The binder covers a patch of the DUF3768 domain-containing protein from Alphaproteobacteria that is built from several strands, with helix and loop residues alongside. The strands offer a mixture of hydrophobic and charged side chains, and one loop presents a leucine, a glutamate and a tryptophan in a row. The binder is an antibody Fv. Every structure and outcome described here is computed, and none has been measured.

Target sequence: MTDQTIRIAQLNDLCRAGRDPTARIVITSTCLAALADGADRLAEIAAQAEVLAAVRHYSFRPEDGAERSRGEFTIRRQQVRFVIDYYDASLEWGSENPADPSVTTRVLTIMLPQDD

Starting design: VH: QVQLVESGGGVVQPGRSLRLSCAASGFRFVIHALHWVRQAPGKGLEWVAVIEGVTLKTYSVDSVKGRFTISRDNSKNTLFLQMNSLRAEDTAVYYCAKAIGVLISTGGMDVWGQGTTVTVSS VL: QSVLTQPPSVSAAPGQKVTISCSGSSSNIGSHGVSWYQQLPGTAPKLLIYDNSKRPSGIPDRFSGSKSGTSTTLGITGLQTGDEADYYCGTAEGSNSIWVFGGGTKLTVL

Modelled complex:
Amino acid sequence: MTDQTIRIAQLNDLCRAGRDPTARIVITSTCLAALADGADRLAEIAAQAEVLAAVRHYSFRPEDGAERSRGEFTIRRQQVRFVIDYYDASLEWGSENPADPSVTTRVLTIMLPQDD
Amino acid sequence: QVQLVESGGGVVQPGRSLRLSCAASGFRFVIHALHWVRQAPGKGLEWVAVIEGVTLKTYSVDSVKGRFTISRDNSKNTLFLQMNSLRAEDTAVYYCAKAIGVLISTGGMDVWGQGTTVTVSS
Amino acid sequence: QSVLTQPPSVSAAPGQKVTISCSGSSSNIGSHGVSWYQQLPGTAPKLLIYDNSKRPSGIPDRFSGSKSGTSTTLGITGLQTGDEADYYCGTAEGSNSIWVFGGGTKLTVL
């Protein structure tokens, strides 16, 4: 594992823990609807809080990869996937260096496996 | 190597329907907005519709509202345009295009397909 | 839904400079970033300029863009015969994700 890979994994851990203020964290509408099971606003707020906590506490497996940039788990009987992608500050192009947070904006997408 | 490939065009009579498809590859489909843009023979570009990835919100030009529906299937990396009640003025080359930025649909269109031709003729 | 106004045609000799104007309103060009597209004969449009003046990778710096108020301009220097094409401005309209294009400008290199 390279020093660059270790740095990327550390930055990804900060992102999923909610400790990266520049990151963009999104949940697909299909994922939220599946978790909320009833589609009212209070159920959506509760489902959102629960899935964010599950991503924050995710235990990585070897098949998830060394960058710690993706994972998959089950919550409320629904399989959920998350992925961290690396973009430039404008969210227009890929990051020149994902190990450098000054040139990288992370996008954490929480979704159903079929959304990916 | 971002790529978009349209299909589903053809010759149909007025009042009939067609469904266009746009197969996408080379980017994370779910976080990008996608557009349909058309060009009538000898004319300029006309924006038709957009669909956002995460929210699935859609917008369309007034002339197609109630007749055209934009949709996407993220599991297949495919964008669709369902065109109902076709009229002669819908005759055009139809392009799909990817929005530049992730999570937004207002930043311009950086990758275009080669287009598929729809001809509405009696 | 609003109309962006471009001249229908412009022409210049190889090696010269041209500008192509695009006029709109406060609800489109005045509120949103403008992009410019090149369409070579028989091909799909290609992005030249976005966010008023930025060039994507692979677009040479002889293509430039600017915006003032509700008007925008594409500049092309060092004209080549391969630059003969239709050129479109485009931008978002209003507060929604509705999009508009200009009517297009045909560039002839004489």

Binder residues carry H: for the heavy chain or L: for the light chain, and target residues have no prefix. Numbering is sequential along each chain and follows no antibody scheme.

The first design combines H:V30G and H:V102L. H:Val30, in CDR-H1, rests against Asp115, while H:Val102, in CDR-H3, sits against Tyr87 and Leu91 and makes a main-chain hydrogen bond with Leu91. If these replacements are applied to the starting design, predicted binding goes down sharply. The variant cannot be placed reliably on the target, so its contacts are unknown. Glycine removes a contacting side chain and leucine may fit poorly beside Tyr87, but either could be responsible.

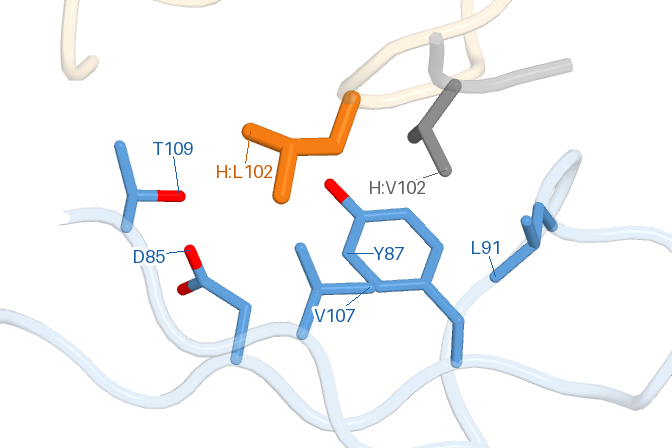
H:V102L is shown near Tyr87, Leu91 and Val107, with the old side chain gray, the new one orange and target residues blue. Only one of the repeated predictions is pictured each time, with dashes for its possible hydrogen bonds; the text counts only contacts that most of the models share.

The second design makes H:V54Q and H:V102S. H:Val54, in CDR-H2, touches Val26 and hydrogen-bonds through its backbone to Ser29, and H:Val102 lies against Tyr87 and Leu91. Grafting the pair onto the starting design greatly loosens its modelled grip on the target. No dependable complex emerges. Both replacements put polar groups where valine meets hydrophobic surface, which is a plausible cost at either site.

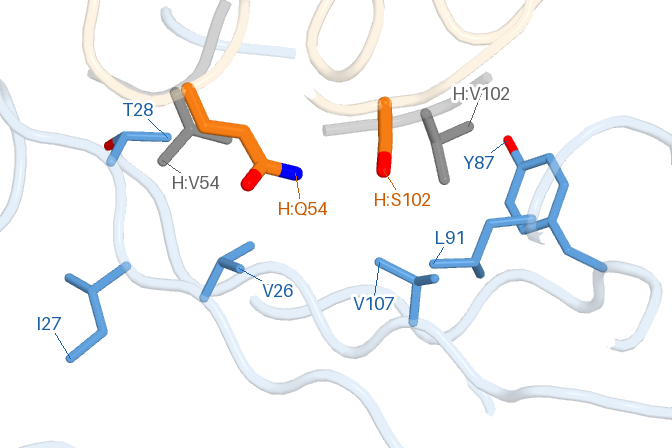
H:V54Q and H:V102S are laid onto the earlier design's pose, near Val26, Tyr87 and Leu91.

The third design pairs H:V102W, at the same contact with Tyr87 and Leu91, with L:K54Y in CDR-L2, where the lysine forms a salt bridge with Glu92. Given these replacements, the variant is expected to fall far short of the starting design in binding the target. Its position on the target is again uncertain. Tryptophan may be too bulky for the site, and tyrosine cannot supply the lysine's charge.

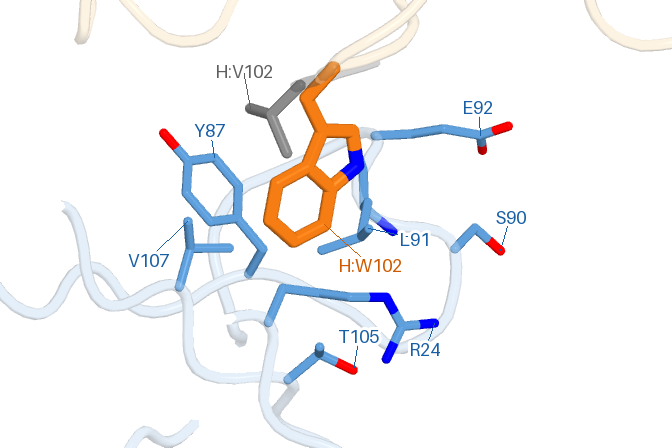
H:V102W is laid onto the earlier design's pose, among Tyr87, Leu91, Glu92 and Val107.

The fourth design changes neighbours in CDR-H3 with H:V102G and H:L103S. The valine covers Tyr87 and Leu91, and the leucine covers Arg24 and Val26. It seems from the prediction that this variant binds much less strongly than the starting design, which remains the best design so far. There is no trustworthy arrangement to inspect, but the loop probably gives up too much hydrophobic surface, and glycine may also make it more flexible.

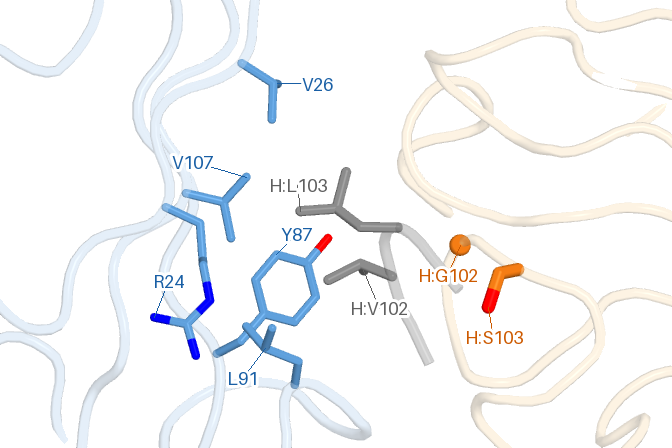
H:V102G and H:L103S are laid onto the earlier design's pose, beside Arg24, Val26, Tyr87 and Leu91.

The fifth design introduces H:I31N and H:G107K. H:Ile31, in CDR-H1, leans on Tyr87 and Thr109, whereas H:Gly107, in CDR-H3, has no consistent contact with the target. If both are applied, computed binding goes up, and the pair is carried forward. H:Asn31 hydrogen-bonds to Thr109, and H:Lys107 reaches the backbone of Ser90 and forms a salt bridge with Glu92, although L:Pro56 loses touch with Trp93. A positive charge beside the glutamate is an attractive explanation, but this design does not separate the two replacements.

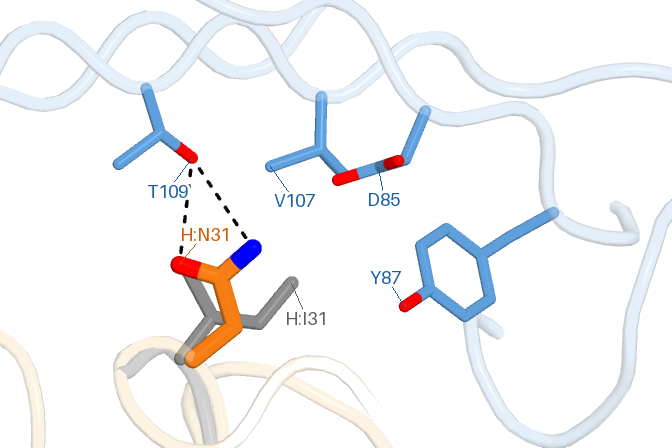
H:I31N is shown with Asp85, Tyr87, Val107 and Thr109.

The sixth design makes H:V102P alone. In the best design so far, the valine contacts Tyr87 and Val107 and retains its main-chain hydrogen bond with Leu91. Grafting proline onto that design improves its predicted grip, and the replacement is kept. H:Pro102 nestles against Tyr87 and Leu91, and H:Leu103 now reaches Val107. The hydrogen bond is gone, as might be expected of a residue with no backbone NH. The compact ring probably more than compensates by holding the loop in a shape that suits this surface.

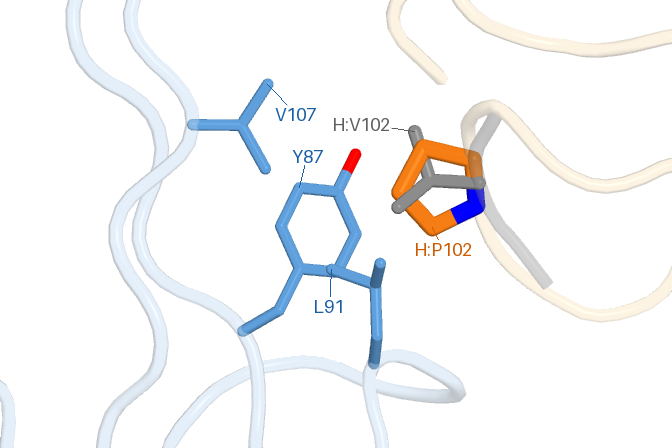
H:V102P is shown with Tyr87, Leu91 and Val107.

The seventh design makes H:N31Y, replacing the asparagine that hydrogen-bonds to Thr109. Given this replacement, the variant is expected to fall well short of the best design so far in binding. The tyrosine touches and hydrogen-bonds to both Asp85 and Thr109, while H:Arg28 loses contact with Val83. The large ring may crowd that arginine, which also pairs with Asp85, though the contacts alone do not explain so large a drop.

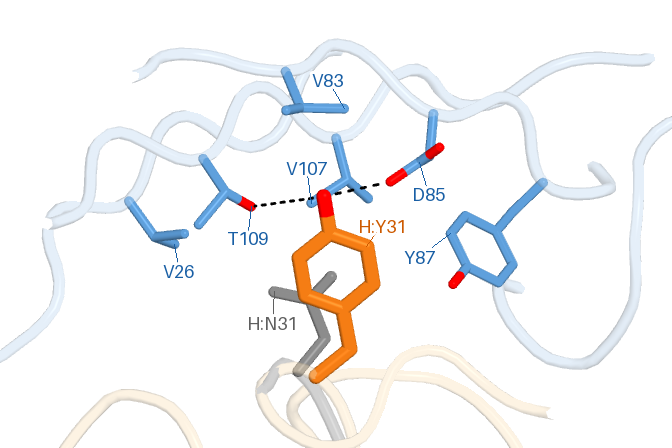
H:N31Y is shown with Val83, Asp85, Tyr87 and Thr109.

The eighth design combines H:N31I with H:I104T. The asparagine is bonded to Thr109, and H:Ile104, in CDR-H3, only grazes Arg24 and Leu91. It seems that this variant, as modelled, binds more strongly than the best design so far, and both replacements are carried forward. The restored H:Ile31 lies against Tyr87 and Thr109 again, and H:Thr104 makes no lasting contact. Isoleucine may suit the aromatic neighbour better than asparagine, and threonine may remove hydrophobic surface that was doing little. Their separate shares are unknown.

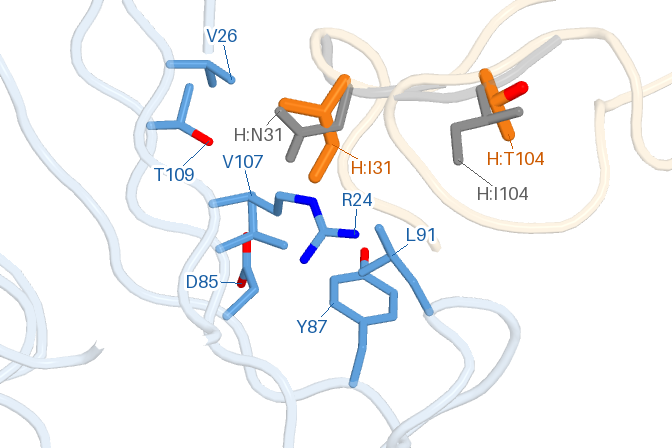
H:N31I and H:I104T are shown with Arg24, Tyr87, Leu91 and Thr109.

The ninth design returns two positions to their starting residues with H:P102V and H:K107G. The proline contacts Tyr87 and Leu91, while the lysine hydrogen-bonds to the backbone of Ser90 and Leu91 and lies along Glu92 in a salt bridge. If these replacements are applied, predicted binding goes down steeply. Valine keeps the packing and regains its main-chain bond to Leu91, but glycine replaces none of the lysine's contacts, and H:Asp110 comes away from Trp93. The result supports the joint value of proline and lysine.

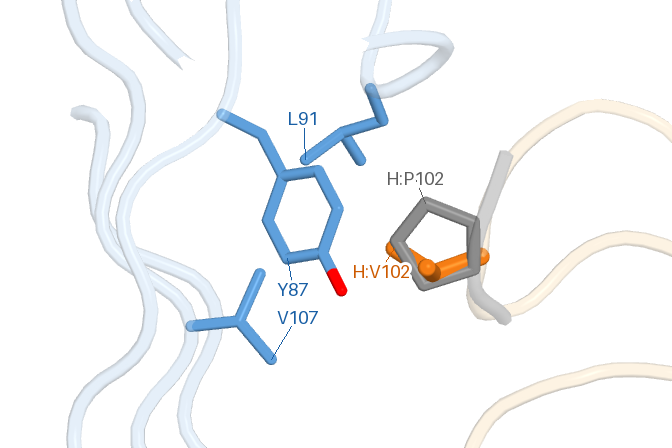
H:P102V is shown beside Tyr87, Leu91 and Val107.

The tenth design makes H:L103I and L:Y50R. H:Leu103 touches Arg24, Val26 and Val107, and the framework residue L:Tyr50 rests on Glu92 and Trp93 and hydrogen-bonds to the latter. Grafting these onto the best design so far loosens its computed grip. Isoleucine keeps the leucine's partners. Arginine forms a salt bridge with Glu92 but leaves Trp93, as does H:Ile100, and both H:Lys107 and L:Lys54 lose their salt bridges to Glu92. The arginine may be competing for an already paired charge while uncovering the tryptophan, though a cost from isoleucine cannot be excluded.

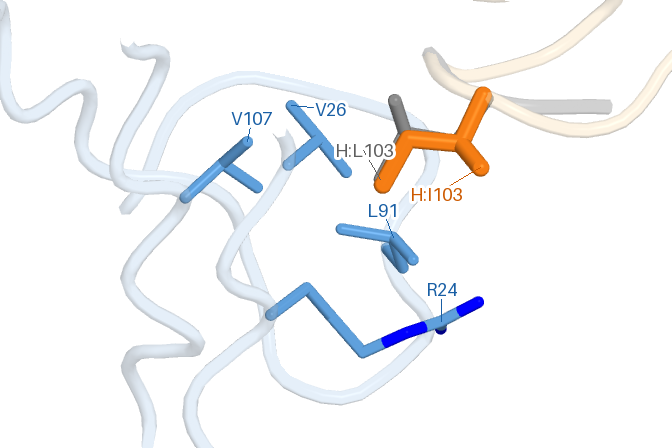
H:L103I is shown with Arg24, Val26, Leu91 and Val107.

The eleventh design makes H:P102I alone, where proline meets Tyr87 and Leu91. Given isoleucine here, the variant is expected to fall short of the best design so far in binding. The new residue contacts Tyr87, Leu91 and Val107 and restores the main-chain bond to Leu91, while H:Leu103 loses Val107. As in the comparison with valine, proline's effect on loop shape and on its neighbour appears to be worth more than that bond.

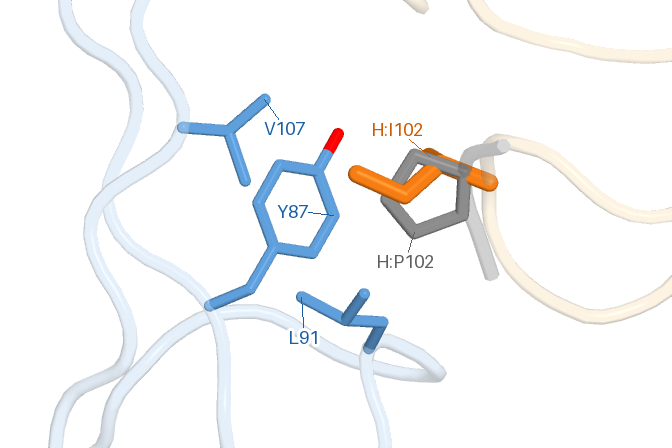
H:P102I is shown with Tyr87, Leu91 and Val107.

The twelfth design brings in H:L56N and H:G101Q. H:Leu56, in CDR-H2, brushes Ser29 and Thr30, and H:Gly101, in CDR-H3, makes only marginal contact with Leu91 and Glu92. The prediction suggests that this variant binds less strongly than the best design so far. Asparagine hydrogen-bonds to Ser29, and other heavy-chain contacts appear at Thr28, Ser29 and Asp115. Glutamine bonds to the Ser90 backbone and lies against Leu91 and Glu92. However, H:Lys107 loses its Ser90 bond and its packing against Glu92, and H:Ile100 leaves Trp93, so the glutamine may be displacing more useful contacts.

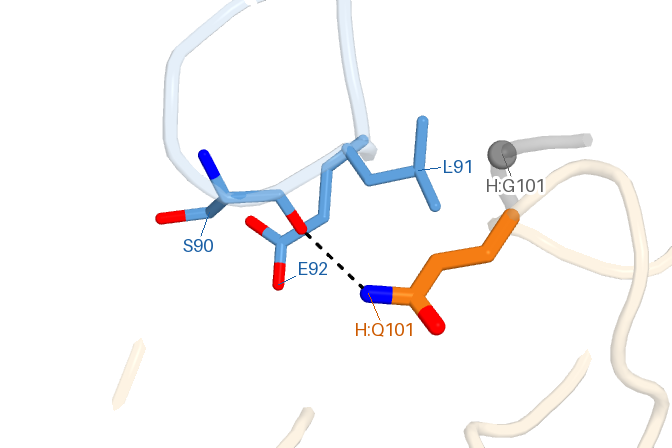
H:G101Q is shown with Ser90, Leu91 and Glu92.

The thirteenth design joins H:V30N, where valine touches Asp115, to H:P102V, where proline touches Tyr87 and Leu91. If both are applied, modelled binding goes down a long way. H:Asn30 stays against Asp115 and bonds to its backbone, and H:Val102 keeps the packing and bonds to Leu91. A hydrogen bond to Ser29 shifts from H:Val54 to H:Thr55, and L:Tyr50 slips off Glu92. Losing proline probably contributes, judging by the sixth design, but the effect of asparagine is unresolved.

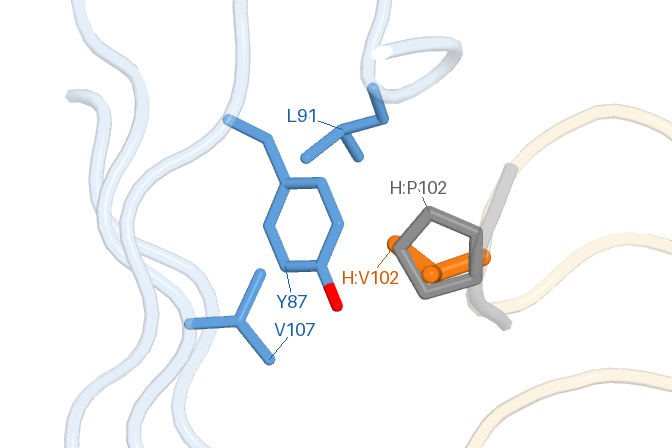
H:P102V is shown among Tyr87, Leu91 and Val107.

The fourteenth design makes L:Y50V, replacing the tyrosine that contacts Glu92 and Trp93 and hydrogen-bonds to Trp93. Grafting valine onto the best design so far leaves its predicted grip about unchanged, and the replacement is not kept. Valine still touches Trp93. H:Lys107 loses its hold on Glu92, but H:Gly101 gains a main-chain bond with that residue, L:Lys54 bonds to Ser90, and H:Asp110 trades packing against Trp93 for a hydrogen bond. These gains may offset the losses, and neither the tyrosine ring nor the H:Lys107 salt bridge appears indispensable.

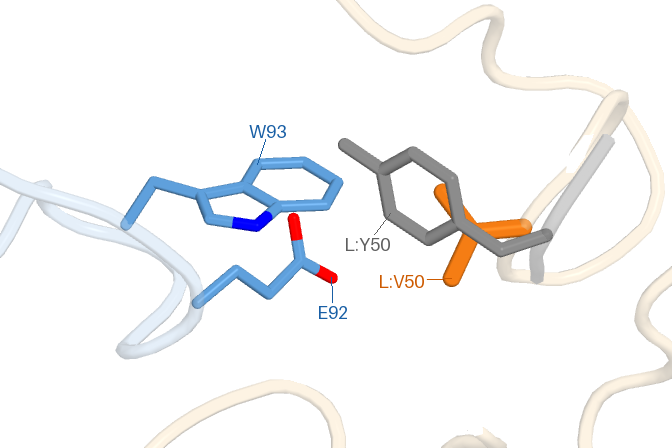
L:Y50V is shown with Glu92 and Trp93.

The best design overall is the eighth, which differs from the start by H:V102P, H:I104T and H:G107K. It is predicted to bind far better than the starting design, and its interface is modelled with confidence.

Final design: VH: QVQLVESGGGVVQPGRSLRLSCAASGFRFVIHALHWVRQAPGKGLEWVAVIEGVTLKTYSVDSVKGRFTISRDNSKNTLFLQMNSLRAEDTAVYYCAKAIGPLTSTKGMDVWGQGTTVTVSS VL: QSVLTQPPSVSAAPGQKVTISCSGSSSNIGSHGVSWYQQLPGTAPKLLIYDNSKRPSGIPDRFSGSKSGTSTTLGITGLQTGDEADYYCGTAEGSNSIWVFGGGTKLTVL

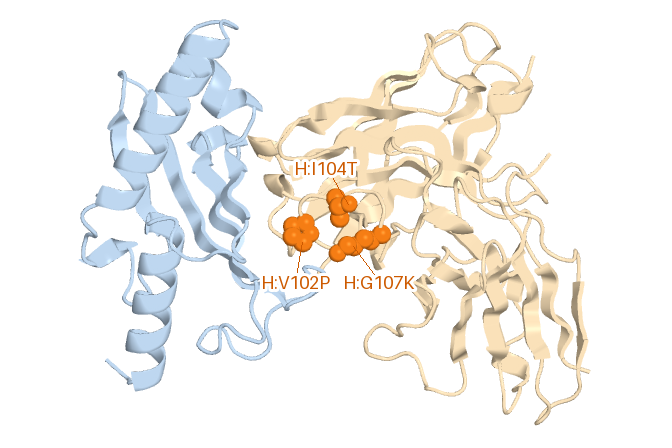
The whole final complex is shown with the target pale blue, the binder pale orange and the side chains that differ from the start as orange spheres.

Against this target, the predictions favor modestly sized hydrophobic side chains over Val26, Tyr87, Leu91 and Val107, supplied by H:Ile31, H:Val54, H:Pro102 and H:Leu103. The clearest preference is for H:Pro102, which outperforms both valine and isoleucine in single replacements. Along the loop from Ser90 to Trp93, they favor a design in which H:Lys107 reaches the backbone and shares Glu92 with L:Lys54, while H:Ile100 and either tyrosine or valine at L:50 cover Trp93. The small, polar H:Thr104 is acceptable at the margin. H:Arg28 pairs with Asp85 and Asp116, and H:Val30, H:Asn74 and H:Ser75 meet Gln114 or Asp115, though none of these is tested on its own.

The predictions argue against tyrosine at H:31. Less certainly, because the replacements come in pairs, they also disfavor glycine, serine, leucine or tryptophan at H:102, arginine at L:50 and glutamine at H:101. Several weaker designs gain hydrogen bonds, so a new contact is best judged together with what its neighbours give up.